The target is an antibiotic biosynthesis monooxygenase from Bacillota.

Target sequence: MSNNRENVILYIRFKIKSGKKEEFRELLSANMRAMEHEPAFVSAVLSDDIDNSNEVTLFEIWKGTKESWLKEELPKPYRKRYENKLVDLIDERMISYLTPTNEWRTNLTNNKID

Starting antibody Fv, with heavy and light chains each numbered sequentially: VH: QVQLQESGPGLVKPSETLSLTCTVSGFLKDLEYWHWVRQAPGKGLEWLGVINVNLMLVYNTPFTSRLTISVDTSKNQFSLKLSSVTAADTAVYYCAREYKDILDHWGQGTLVTVSS VL: EIVLTQSPDFQSVTPKEKVTITCRASQSVDSDLHWYQQKPDQSPKLLIKHASELVSGIPSRFSGSGSGTDFTLTINSLEAEDAATYYCQQSYGWPFTFGQGTKLEIK

In silico complex, binder last:
């Protein structure tokens, strides 16, 4: 097997408990600082939901597959501590595992694109 | 009060698949984790694996090739299948709930005997 | 994998005496160490959570202490009903692991 270029996307939506948003952001930032040093980590974008002020999304890109992420990344101790604390801060979490199919990017080095 | 109950055949032949179901008295919620643990006669507790409804499976390393844990949220059940069993898989099998990193509720356990 | 090693494996004890059981972790588990009691033909029963928090309904003769790698379960003034096997268990990380167990018998 010579294909080593698979990526998996985790798309996560959180519904945050009333009054807990600042504490949630602190917890999440600590988790992100630990996670960003992992060799398989590619990128993440944290976003507020414009129409639902108690909702936040996280879009993470990792090298590998859903199976490798679950086997290798999820069991790490820093994630367990994060999971244990989330229960006091959120009402609900939804997670989707996605395969990237296409990517479009603005090219800053060339050309006006209209 | 959450209650868990294991069910399934108590006798399984070698090389076949052991299959158990844990029924939960309530909804299987996110951020609650659903575990399988076993105990061979006269031996200690051995953690098998965990499932969460939105995430995830973690299996104990020796079992990764033989173990499947699954969830059915419509029935409030989670299940264990262990393939290619031998006499070494004879044990009491427990299901348990984890909440805030604590295994706070356990089923009564069910003995599964692997015998010809 | 975090290995938990209990001492002793077995102890025969006179009622009313103090019993101490230790659990050593192969790496720091902070305070994510829990103690269970198991009697024959029963599921494990949680006694102490997070190293030192006594679970509601558990007699006050049970106490726990420690953090990091070294943990202790203490039973002050042992009762006959405390004859059982005791396990430590860590939840610091996946996989969860258990100590090998300490069996207490009454003389």
């Amino acid at each position: 097997m010579s294909n080593n270029r698979e990526n998996v996307i985790l798309y996560i939506r959180f519904k945050i408990k009333s009054g807990k948003k600042e504490e949630f952001r602190e917890l999440l930032s600590a988790n992100m600082r630990a996670m960003e040093h992992e060799p398989a980590f590619v990128s993440a974008v944290l976003s507020d939901d414009i129409d639902n002020s108690n909702e936040v999304t996280l879009f993470e890109i990792w090298k590998g597959t859903k199976e490798s992420w679950l086997k290798e990344e999820l069991p790490k101790p820093y994630r367990k501590r994060y999971e244990n604390k989330l229960v006091d801060l959120i009402d609900e979490r939804m997670i989707s595992y996605l395969t990237p199919t296409n990517e479009w990017r603005t090219n800053l080095t060339n050309n006006k694109i209209d | 009060q959450v209650q868990l109950q294991e069910s399934g055949p108590g006798l399984v032949k070698p090389s076949e698949t052991l299959s158990l179901t844990c029924t939960v008295s309530g909804f299987l919620k996110d951020l609650e984790y659903w575990h399988w643990v076993r105990q061979a006669p006269g031996k200690g507790l051995e953690w098998l694996g965990v499932i969460n409804v939105n995430l995830m499976l973690v299996y104990n390393t020796p079992f990764t090739s033989r173990l499947t844990i699954s969830v059915d949220t419509s029935k409030n059940q989670f299940s264990l299948k262990l393939s290619s069993v031998t006499a070494a898989d004879t044990a009491v099998y427990y299901c348990a709930r984890e909440y805030k990193d604590i295994l706070d509720h356990w089923g009564q356990g069910t003995l599964v005997t692997v015998s010809s | 994998e975090i290995v938990l090693t209990q001492s002793p494996d077995f102890q025969s004890v006179t009622p009313k005496e103090k019993v101490t059981i230790t659990c050593r972790a192969s790496q720091s588990v902070d305070s994510d160490l829990h103690w269970y009691q198991q009697k024959p033909d029963q599921s494990p029963k949680l006694l102490i959570k997070h190293a030192s928090e006594l679970v509601s309904g558990i007699p006050s003769r049970f106490s726990g202490s420690g953090s990091g790698t070294d943990f202790t379960l203490t039973i002050n003034s042992l009762e006959a009903e405390d004859a059982a096997t005791y396990y430590c268990q860590q939840s610091y990380g996946w996989p969860f692991t258990f100590g090998q167990g300490t069996k207490l018998e009454i003389k």

Every structure and effect on binding described here is a computational prediction, not a measurement.

## Variant 1: heavy L31R

Heavy Leu31, in CDR-H1, rests on a hydrophobic patch formed by the target's Leu86, Val87 and Ile90. Replacing it with arginine is predicted to leave binding about the same. Arg31 keeps the Val87 contact, probably through its aliphatic stem, but brings a positive charge near target Lys17. The starting sequence remains the working design.

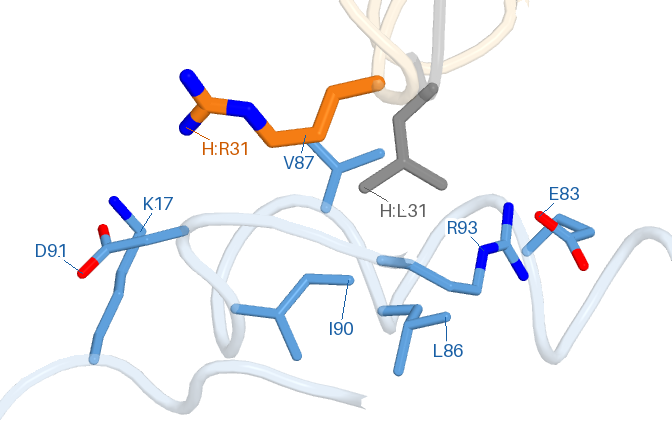
Heavy L31R near target Lys17, Val87 and Ile90, with the old side chain gray, the new one orange and target residues blue. Each close-up shows one of several predicted models, with close polar atoms joined by dashes; the text counts only contacts that most of the models share.

## Variant 2: heavy N54E + M56P + L57V, light F96W

In CDR-H2, heavy Asn54 hydrogen-bonds to the backbone of target Arg93, while heavy Met56 touches target Leu74 and heavy Leu57 grazes target Leu70. Light Phe96 lies against target Lys80. Together, the mutations are predicted to weaken binding, and they are dropped.

Heavy Glu54 loses the backbone bond, heavy Pro56 meets Leu70 instead of Leu74, and the other new residues find no stable partner. Heavy Val58 also leaves target Leu74 and Pro75, suggesting that the loop sits less snugly.

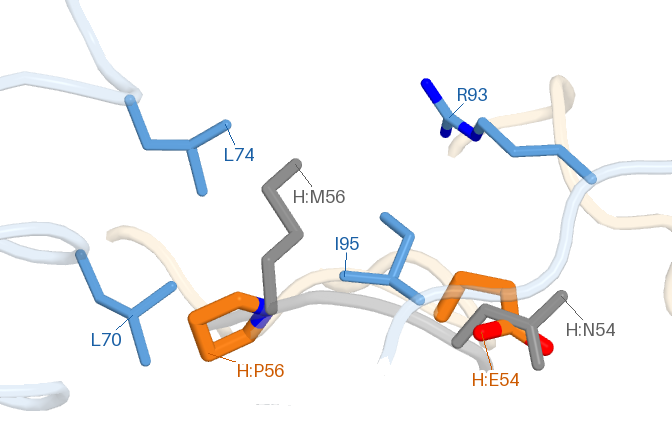
Heavy N54E + M56P with target Leu70, Leu74, Arg93 and Ile95.

## Variant 3: heavy D30N

Heavy Asp30 leans on target Arg93 and forms a salt bridge with it. Its neutral counterpart, asparagine, is predicted to improve binding greatly, and D30N enters the working design.

Asn30 gives up the salt bridge, hydrogen-bonds to the Arg93 backbone and contacts target Glu92 as well. Heavy Met56 also reaches Arg93. A likely explanation is that an uncharged amide fits beside acidic Glu92 more comfortably than a carboxylate does. A salt bridge has to be judged along with its neighbors.

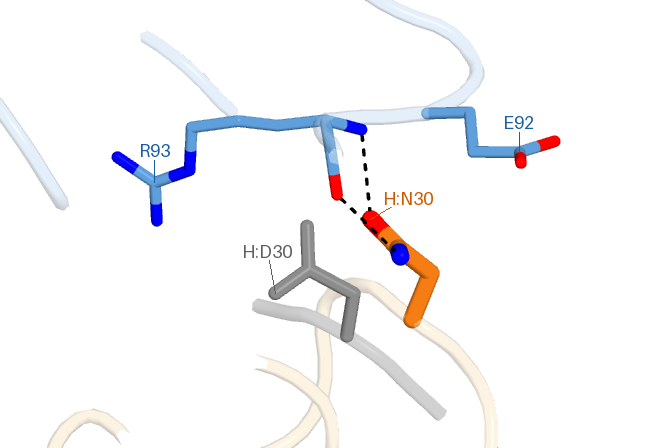
Heavy D30N beside target Glu92 and Arg93.

## Variant 4: heavy L57H

Heavy Leu57 only brushes the target's Leu70 and Leu74. With histidine here, predicted binding is essentially unchanged, so leucine stays. The ring does settle against Leu70, but that contact seems to add little by itself.

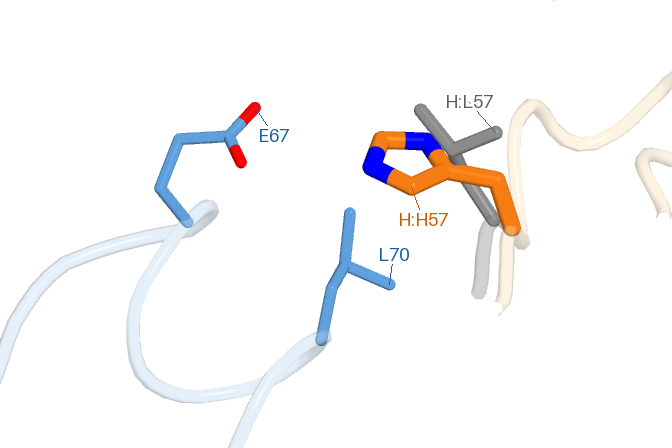
Heavy L57H near target Glu67 and Leu70.

## Variant 5: heavy N30W + Y33I, light S91T

Heavy Asn30 holds the backbone of target Arg93, heavy Tyr33 hydrogen-bonds to target Glu83, and light Ser91 skims target Lys80 and Asn84. This combination is predicted to impair binding severely and is discarded.

The variant cannot be placed on the target with confidence, so its contacts are unknown. Losing the hydrogen-bonding groups of Asn30 and Tyr33 is a plausible cause, though no mutation is isolated.

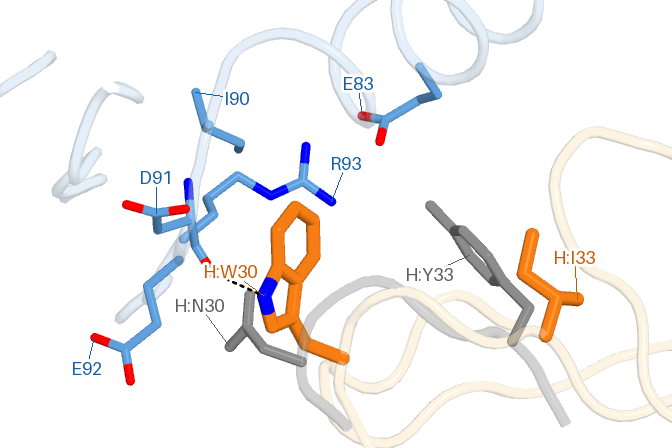
Heavy N30W + Y33I with target Glu83, Glu92 and Arg93.

## Variant 6: heavy N54D + M56V + V58Y + D101N

Heavy Asn54 now lies along a target strand, touching Met94 and Ile95, bonding to the backbones of Arg93 and Ile95, and reaching Tyr97 with its own backbone. Heavy Met56 contacts target Leu74, Arg93 and Ile95, heavy Val58 covers target Leu74 and Pro75, and heavy Asp101 meets target Asn84. Changing all four is predicted to weaken binding sharply, and the working design stands.

Neither Asp54 nor Val56 keeps a lasting hold on the target, and heavy Tyr58 retains only Pro75. Heavy Asn101 hydrogen-bonds to target Lys80 and Asn84, apparently too little to make up for CDR-H2 letting go of the strand.

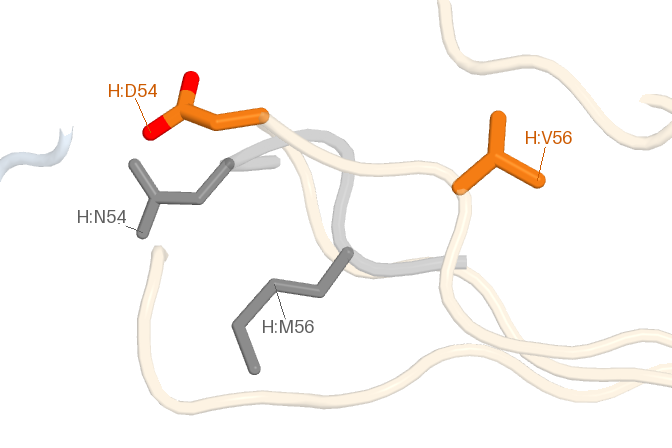
Heavy M56V + N54D, with the old binder laid onto the new pose and no target residue close enough to draw.

## Variant 7: heavy N54E + V58I, light Y92N

Heavy Asn54 grips the target strand, heavy Val58 sits on target Leu74 and Pro75, and light Tyr92 rests against target Arg81. The variant is predicted to impair binding and is not kept.

Heavy Glu54 gains a salt bridge to target Arg93 but loses the backbone hydrogen bonds. Heavy Ile58 keeps only Leu74, and light Asn92 hardly reaches the target. The new charge pair probably cannot repay these combined losses.

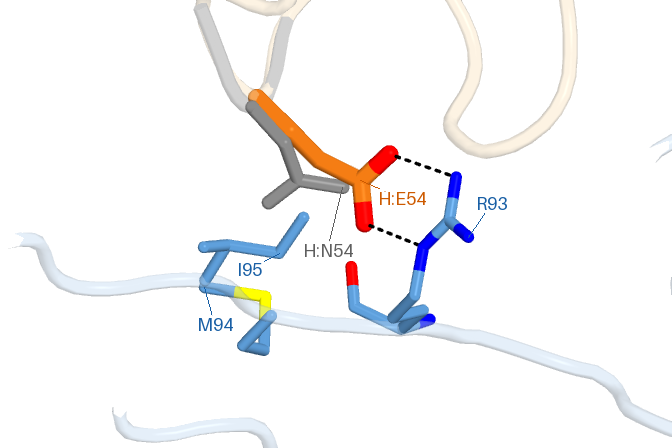
Heavy N54E against target Arg93, Met94 and Ile95.

## Variant 8: light D30E

Light Asp30, in CDR-L1, has no consistent contact with the target. Lengthening it to glutamate makes no real difference to predicted binding. Glu30 finds no regular partner either, as expected at the rim of an interface, and the mutation is left out.

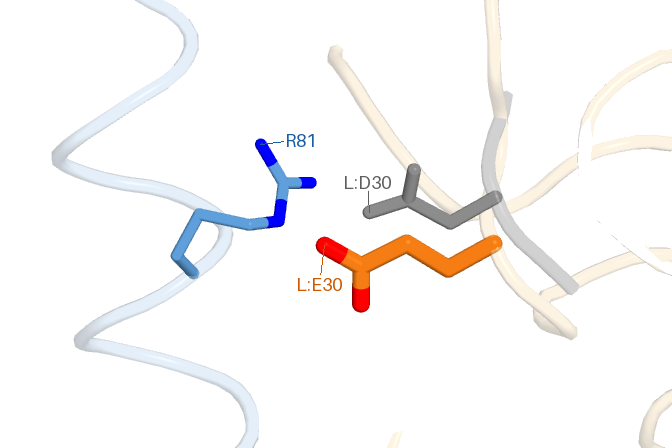
Light D30E near target Arg81.

## Variant 9: heavy L31G + L55D + D101S

Heavy Leu31 covers target Val87 and Ile90, heavy Leu55 grazes target Lys66, Leu70 and Tyr97, and heavy Asp101 touches target Asn84. These mutations are predicted to weaken binding, so the working design is unchanged.

Heavy Asp55 forms a salt bridge with Lys66, and heavy Ser101 hydrogen-bonds to target Lys80 and Asn84. However, heavy Gly31 all but vacates the hydrophobic patch, and heavy Asn54 loses its bond to the target's Ile95 backbone. Those losses may outweigh the polar gains.

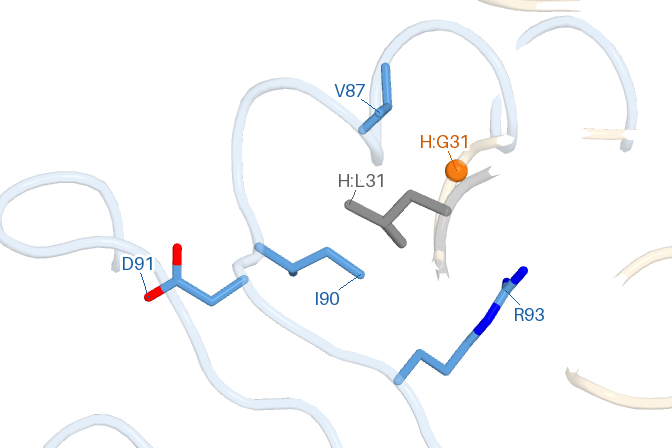
Heavy L31G with target Val87, Ile90, Asp91 and Arg93.

## Variant 10: heavy L31G

Here the only change is removing the heavy Leu31 side chain from target Val87 and Ile90. That is predicted to weaken binding greatly, and leucine stays.

Gly31 makes only glancing contact with Val87, and heavy Asn54 slips off target Met94 and Ile95. Leucine therefore seems both to cover the patch and to help seat CDR-H2. The milder loss in variant 9 suggests that L55D, D101S or both offered some compensation.

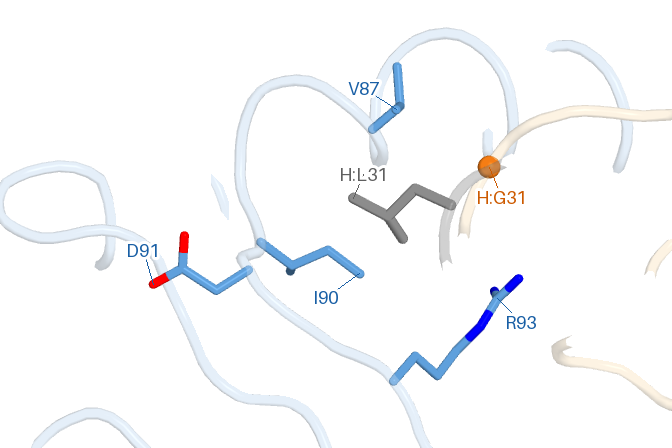
Heavy L31G as a single mutation, near target Val87 and Ile90.

## Variant 11: heavy M56L + D101S, light W94F

Heavy Met56 lies on target Leu74, Arg93 and Ile95, heavy Asp101 on target Asn84, and light Trp94 on target Leu74, Pro75 and Lys80. The set is predicted to impair binding strongly and is rejected.

Heavy Leu56 trades Arg93 for target Trp69, heavy Ser101 hydrogen-bonds to Asn84, and light Phe94 keeps Pro75 and Lys80. These modest changes do not readily explain so large a drop. It may matter more that heavy Asn54 loses target Met94 and its bond to the Ile95 backbone.

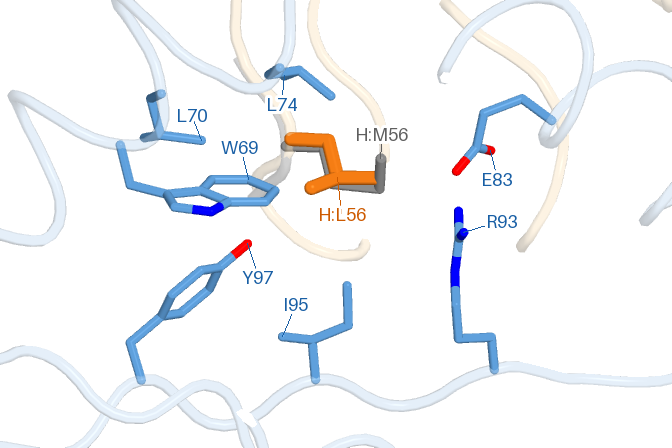
Heavy M56L among target Trp69, Leu74, Arg93 and Ile95.

## Variant 12: heavy L55D + L57H, light D30E + W94F

Heavy Leu55 and Leu57 make only faint contacts, including target Lys66 and Leu70 respectively. Light Asp30 has no stable partner, while light Trp94 spans target Leu74, Pro75 and Lys80. This variant is predicted to strengthen binding, and all four mutations join the working design.

Heavy Asp55 pairs with Lys66, heavy His57 rests on Leu70, light Glu30 stays free, and light Phe94 releases Leu74. Target Lys80 swaps its salt bridge with heavy Glu98 for a bond to the backbone of light Ser91. Because L57H and D30E were each neutral alone, the Lys66 salt bridge is an appealing explanation, but it is never tested separately.

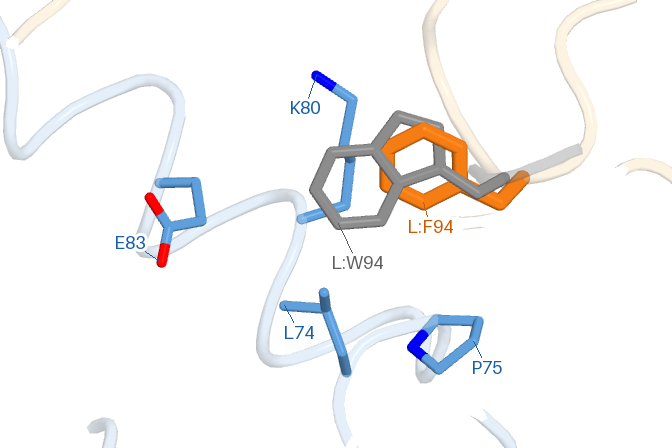
Light W94F with target Leu74, Pro75, Lys80 and Glu83.

## Variant 13: light D32S

Light Asp32 sits just within reach of target Asn84. Predicted binding holds level when it becomes serine. The shorter residue has no persistent contact, suggesting that the original one mattered little. The working design keeps aspartate.

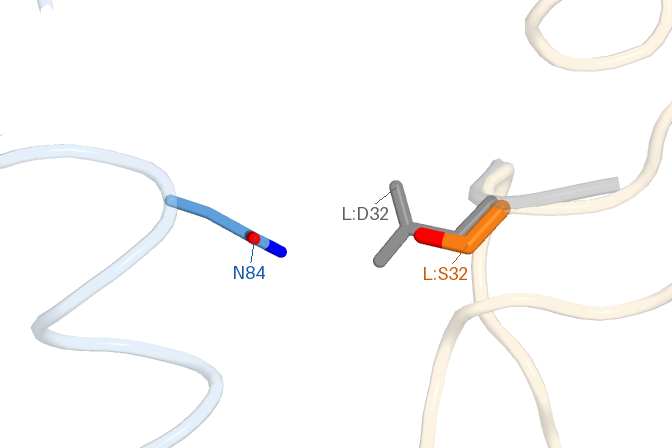
Light D32S near target Asn84.

## Variant 14: light G93T

Light Gly93, in CDR-L3, does not reliably touch the target. Threonine is predicted neither to improve nor to impair binding, and is not adopted here.

Thr93 hydrogen-bonds to the backbone of target Pro75 and leans on target Pro77. Elsewhere, heavy Glu98 regains target Lys80, while light Ser91 loses it and heavy Tyr33 loses a hydrogen bond to target Arg93. Gains and losses may simply cancel.

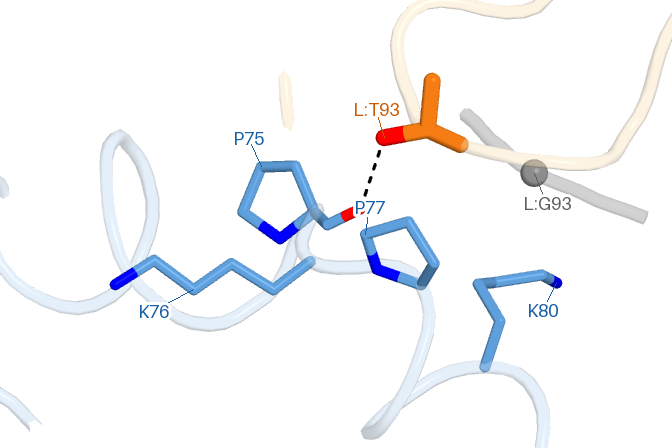
Light G93T beside target Pro75, Lys76, Pro77 and Lys80.

## Variant 15: light F96Y

Light Phe96 presses against target Lys80, and tyrosine adds a hydroxyl to its ring. Binding is predicted to stay much as it was, so phenylalanine remains. Tyr96 preserves the contact and adds a hydrogen bond to Lys80, which perhaps only replaces one that the lysine would make with water.

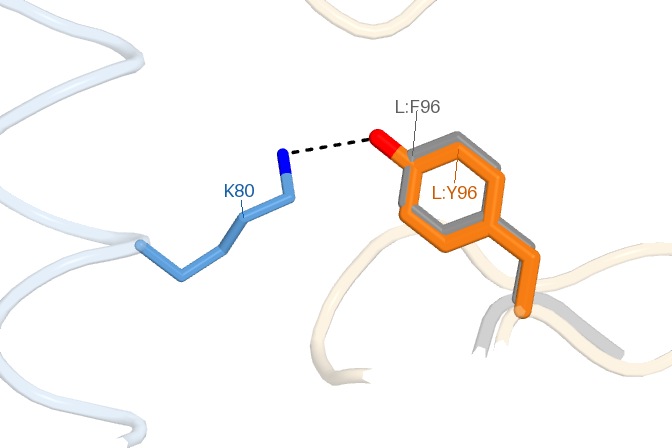
Light F96Y against target Lys80.

## Variant 16: heavy L31T + K100V, light S91P

Heavy Leu31 contacts target Val87, Ile90 and Asp91. Heavy Lys100 lies across target Val87 and forms a salt bridge with target Asp88, and the backbone of light Ser91 bonds to target Lys80. Mutating the three is predicted to weaken binding substantially, and none is kept.

Heavy Thr31 still reaches Val87 and Ile90, and heavy Val100 touches target Asn84 and Val87 while its backbone bonds to Lys80. But the Asp88 salt bridge is gone, and light Pro91 scarcely meets Lys80. The lost charge pair, a smaller residue on the patch and proline's rigidity could all contribute.

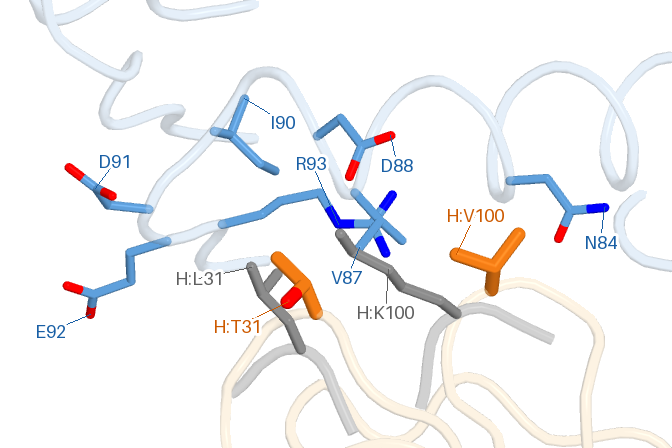
Heavy L31T + K100V with target Asn84, Val87, Asp88 and Ile90.

## Variant 17: heavy M56L, light G93T + P95L

Heavy Met56 touches target Leu74, Arg93 and Ile95, whereas light Gly93 and Pro95 have no regular contacts. The combination is predicted to improve binding and becomes the working design.

Heavy Leu56 nestles among target Trp69, Leu74 and Ile95. On the light chain, Leu95 takes over target Pro75, Phe94 shifts to target Leu74, and Thr93 and Tyr92 meet target Pro77. Heavy Glu98 also recovers its salt bridge to target Lys80. A closer nonpolar fit is the likely benefit. Since G93T was neutral alone and M56L appeared in an unfavorable set, the gain may depend on P95L or on the combination.

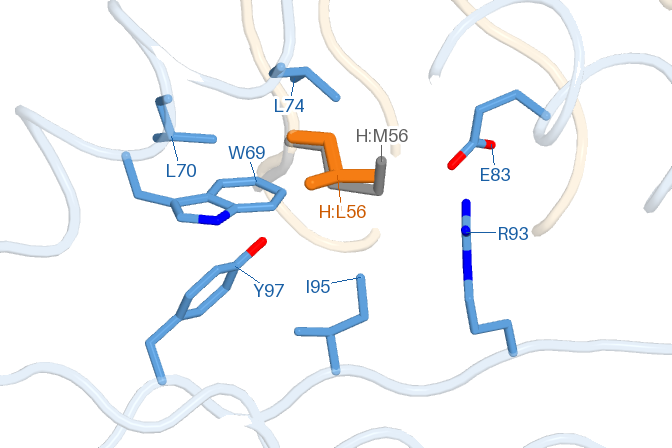
Heavy M56L surrounded by target Trp69, Leu70, Leu74 and Ile95.

## Variant 18: heavy N30D + L31D + L56D + V58G

Heavy Asn30 sits by target Glu92 and Arg93, and heavy Leu31 on target Val87 and Ile90. Heavy Leu56 and Val58 together cover the target's Trp69, Leu74, Pro75 and Ile95. The variant is predicted to impair binding severely and is set aside.

Heavy Asp30 keeps the bond to the Arg93 backbone, but heavy Asp31 loses Ile90. Heavy Asp56 abandons its hydrophobic partners for a hydrogen bond to target Tyr97, and heavy Gly58 loses contact. Stripping away nonpolar packing while adding negative charge probably explains the drop.

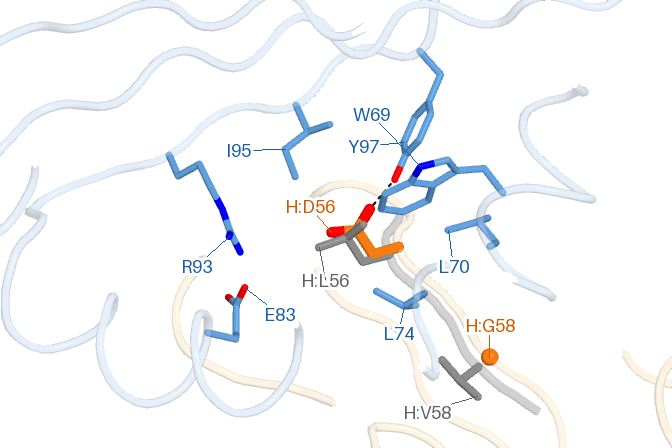
Heavy L56D + V58G with target Trp69, Leu74, Ile95 and Tyr97.

## What this target wants

The best design overall is variant 17, predicted to bind far more strongly than the start. It carries heavy D30N + L55D + M56L + L57H and light D30E + G93T + W94F + P95L.

Final sequence: VH: QVQLQESGPGLVKPSETLSLTCTVSGFLKNLEYWHWVRQAPGKGLEWLGVINVNDLHVYNTPFTSRLTISVDTSKNQFSLKLSSVTAADTAVYYCAREYKDILDHWGQGTLVTVSS VL: EIVLTQSPDFQSVTPKEKVTITCRASQSVESDLHWYQQKPDQSPKLLIKHASELVSGIPSRFSGSGSGTDFTLTINSLEAEDAATYYCQQSYTFLFTFGQGTKLEIK

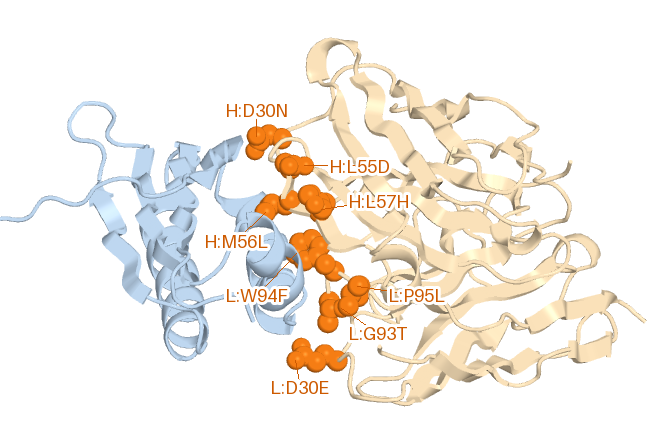
The final complex, with the target pale blue, the binder pale orange and side chains that differ from the start as orange spheres.

Along the target strand from Glu92 to Tyr97, the predictions favor small neutral amides that bond to the backbone: asparagine at heavy 30 and 54. They also favor hydrophobic cover, with heavy Leu31 on target Val87 and Ile90, and heavy Leu56 and Val58 around target Leu74. The evidence is clearest at heavy 30 and 31, where single mutations have large predicted effects.

Around this core, the favored design matches charges, pairing heavy Asp55, Glu98 and Lys100 with target Lys66, Lys80 and Asp88 respectively. Heavy Tyr33 hydrogen-bonds to target Glu83 and Arg93, while light residues 92 to 96 lay mostly aromatic and aliphatic side chains over the target from Leu74 to Glu83. Support for these features comes mainly from combined mutations.

The predictions argue against glycine at heavy 31, and against combinations that put acids at heavy 54 or on the hydrophobic patches, or that remove heavy Tyr33 or Lys100. An extra contact at the rim does little alone. What they favor is a binder that keeps the strand's backbone engaged and the nonpolar patches covered.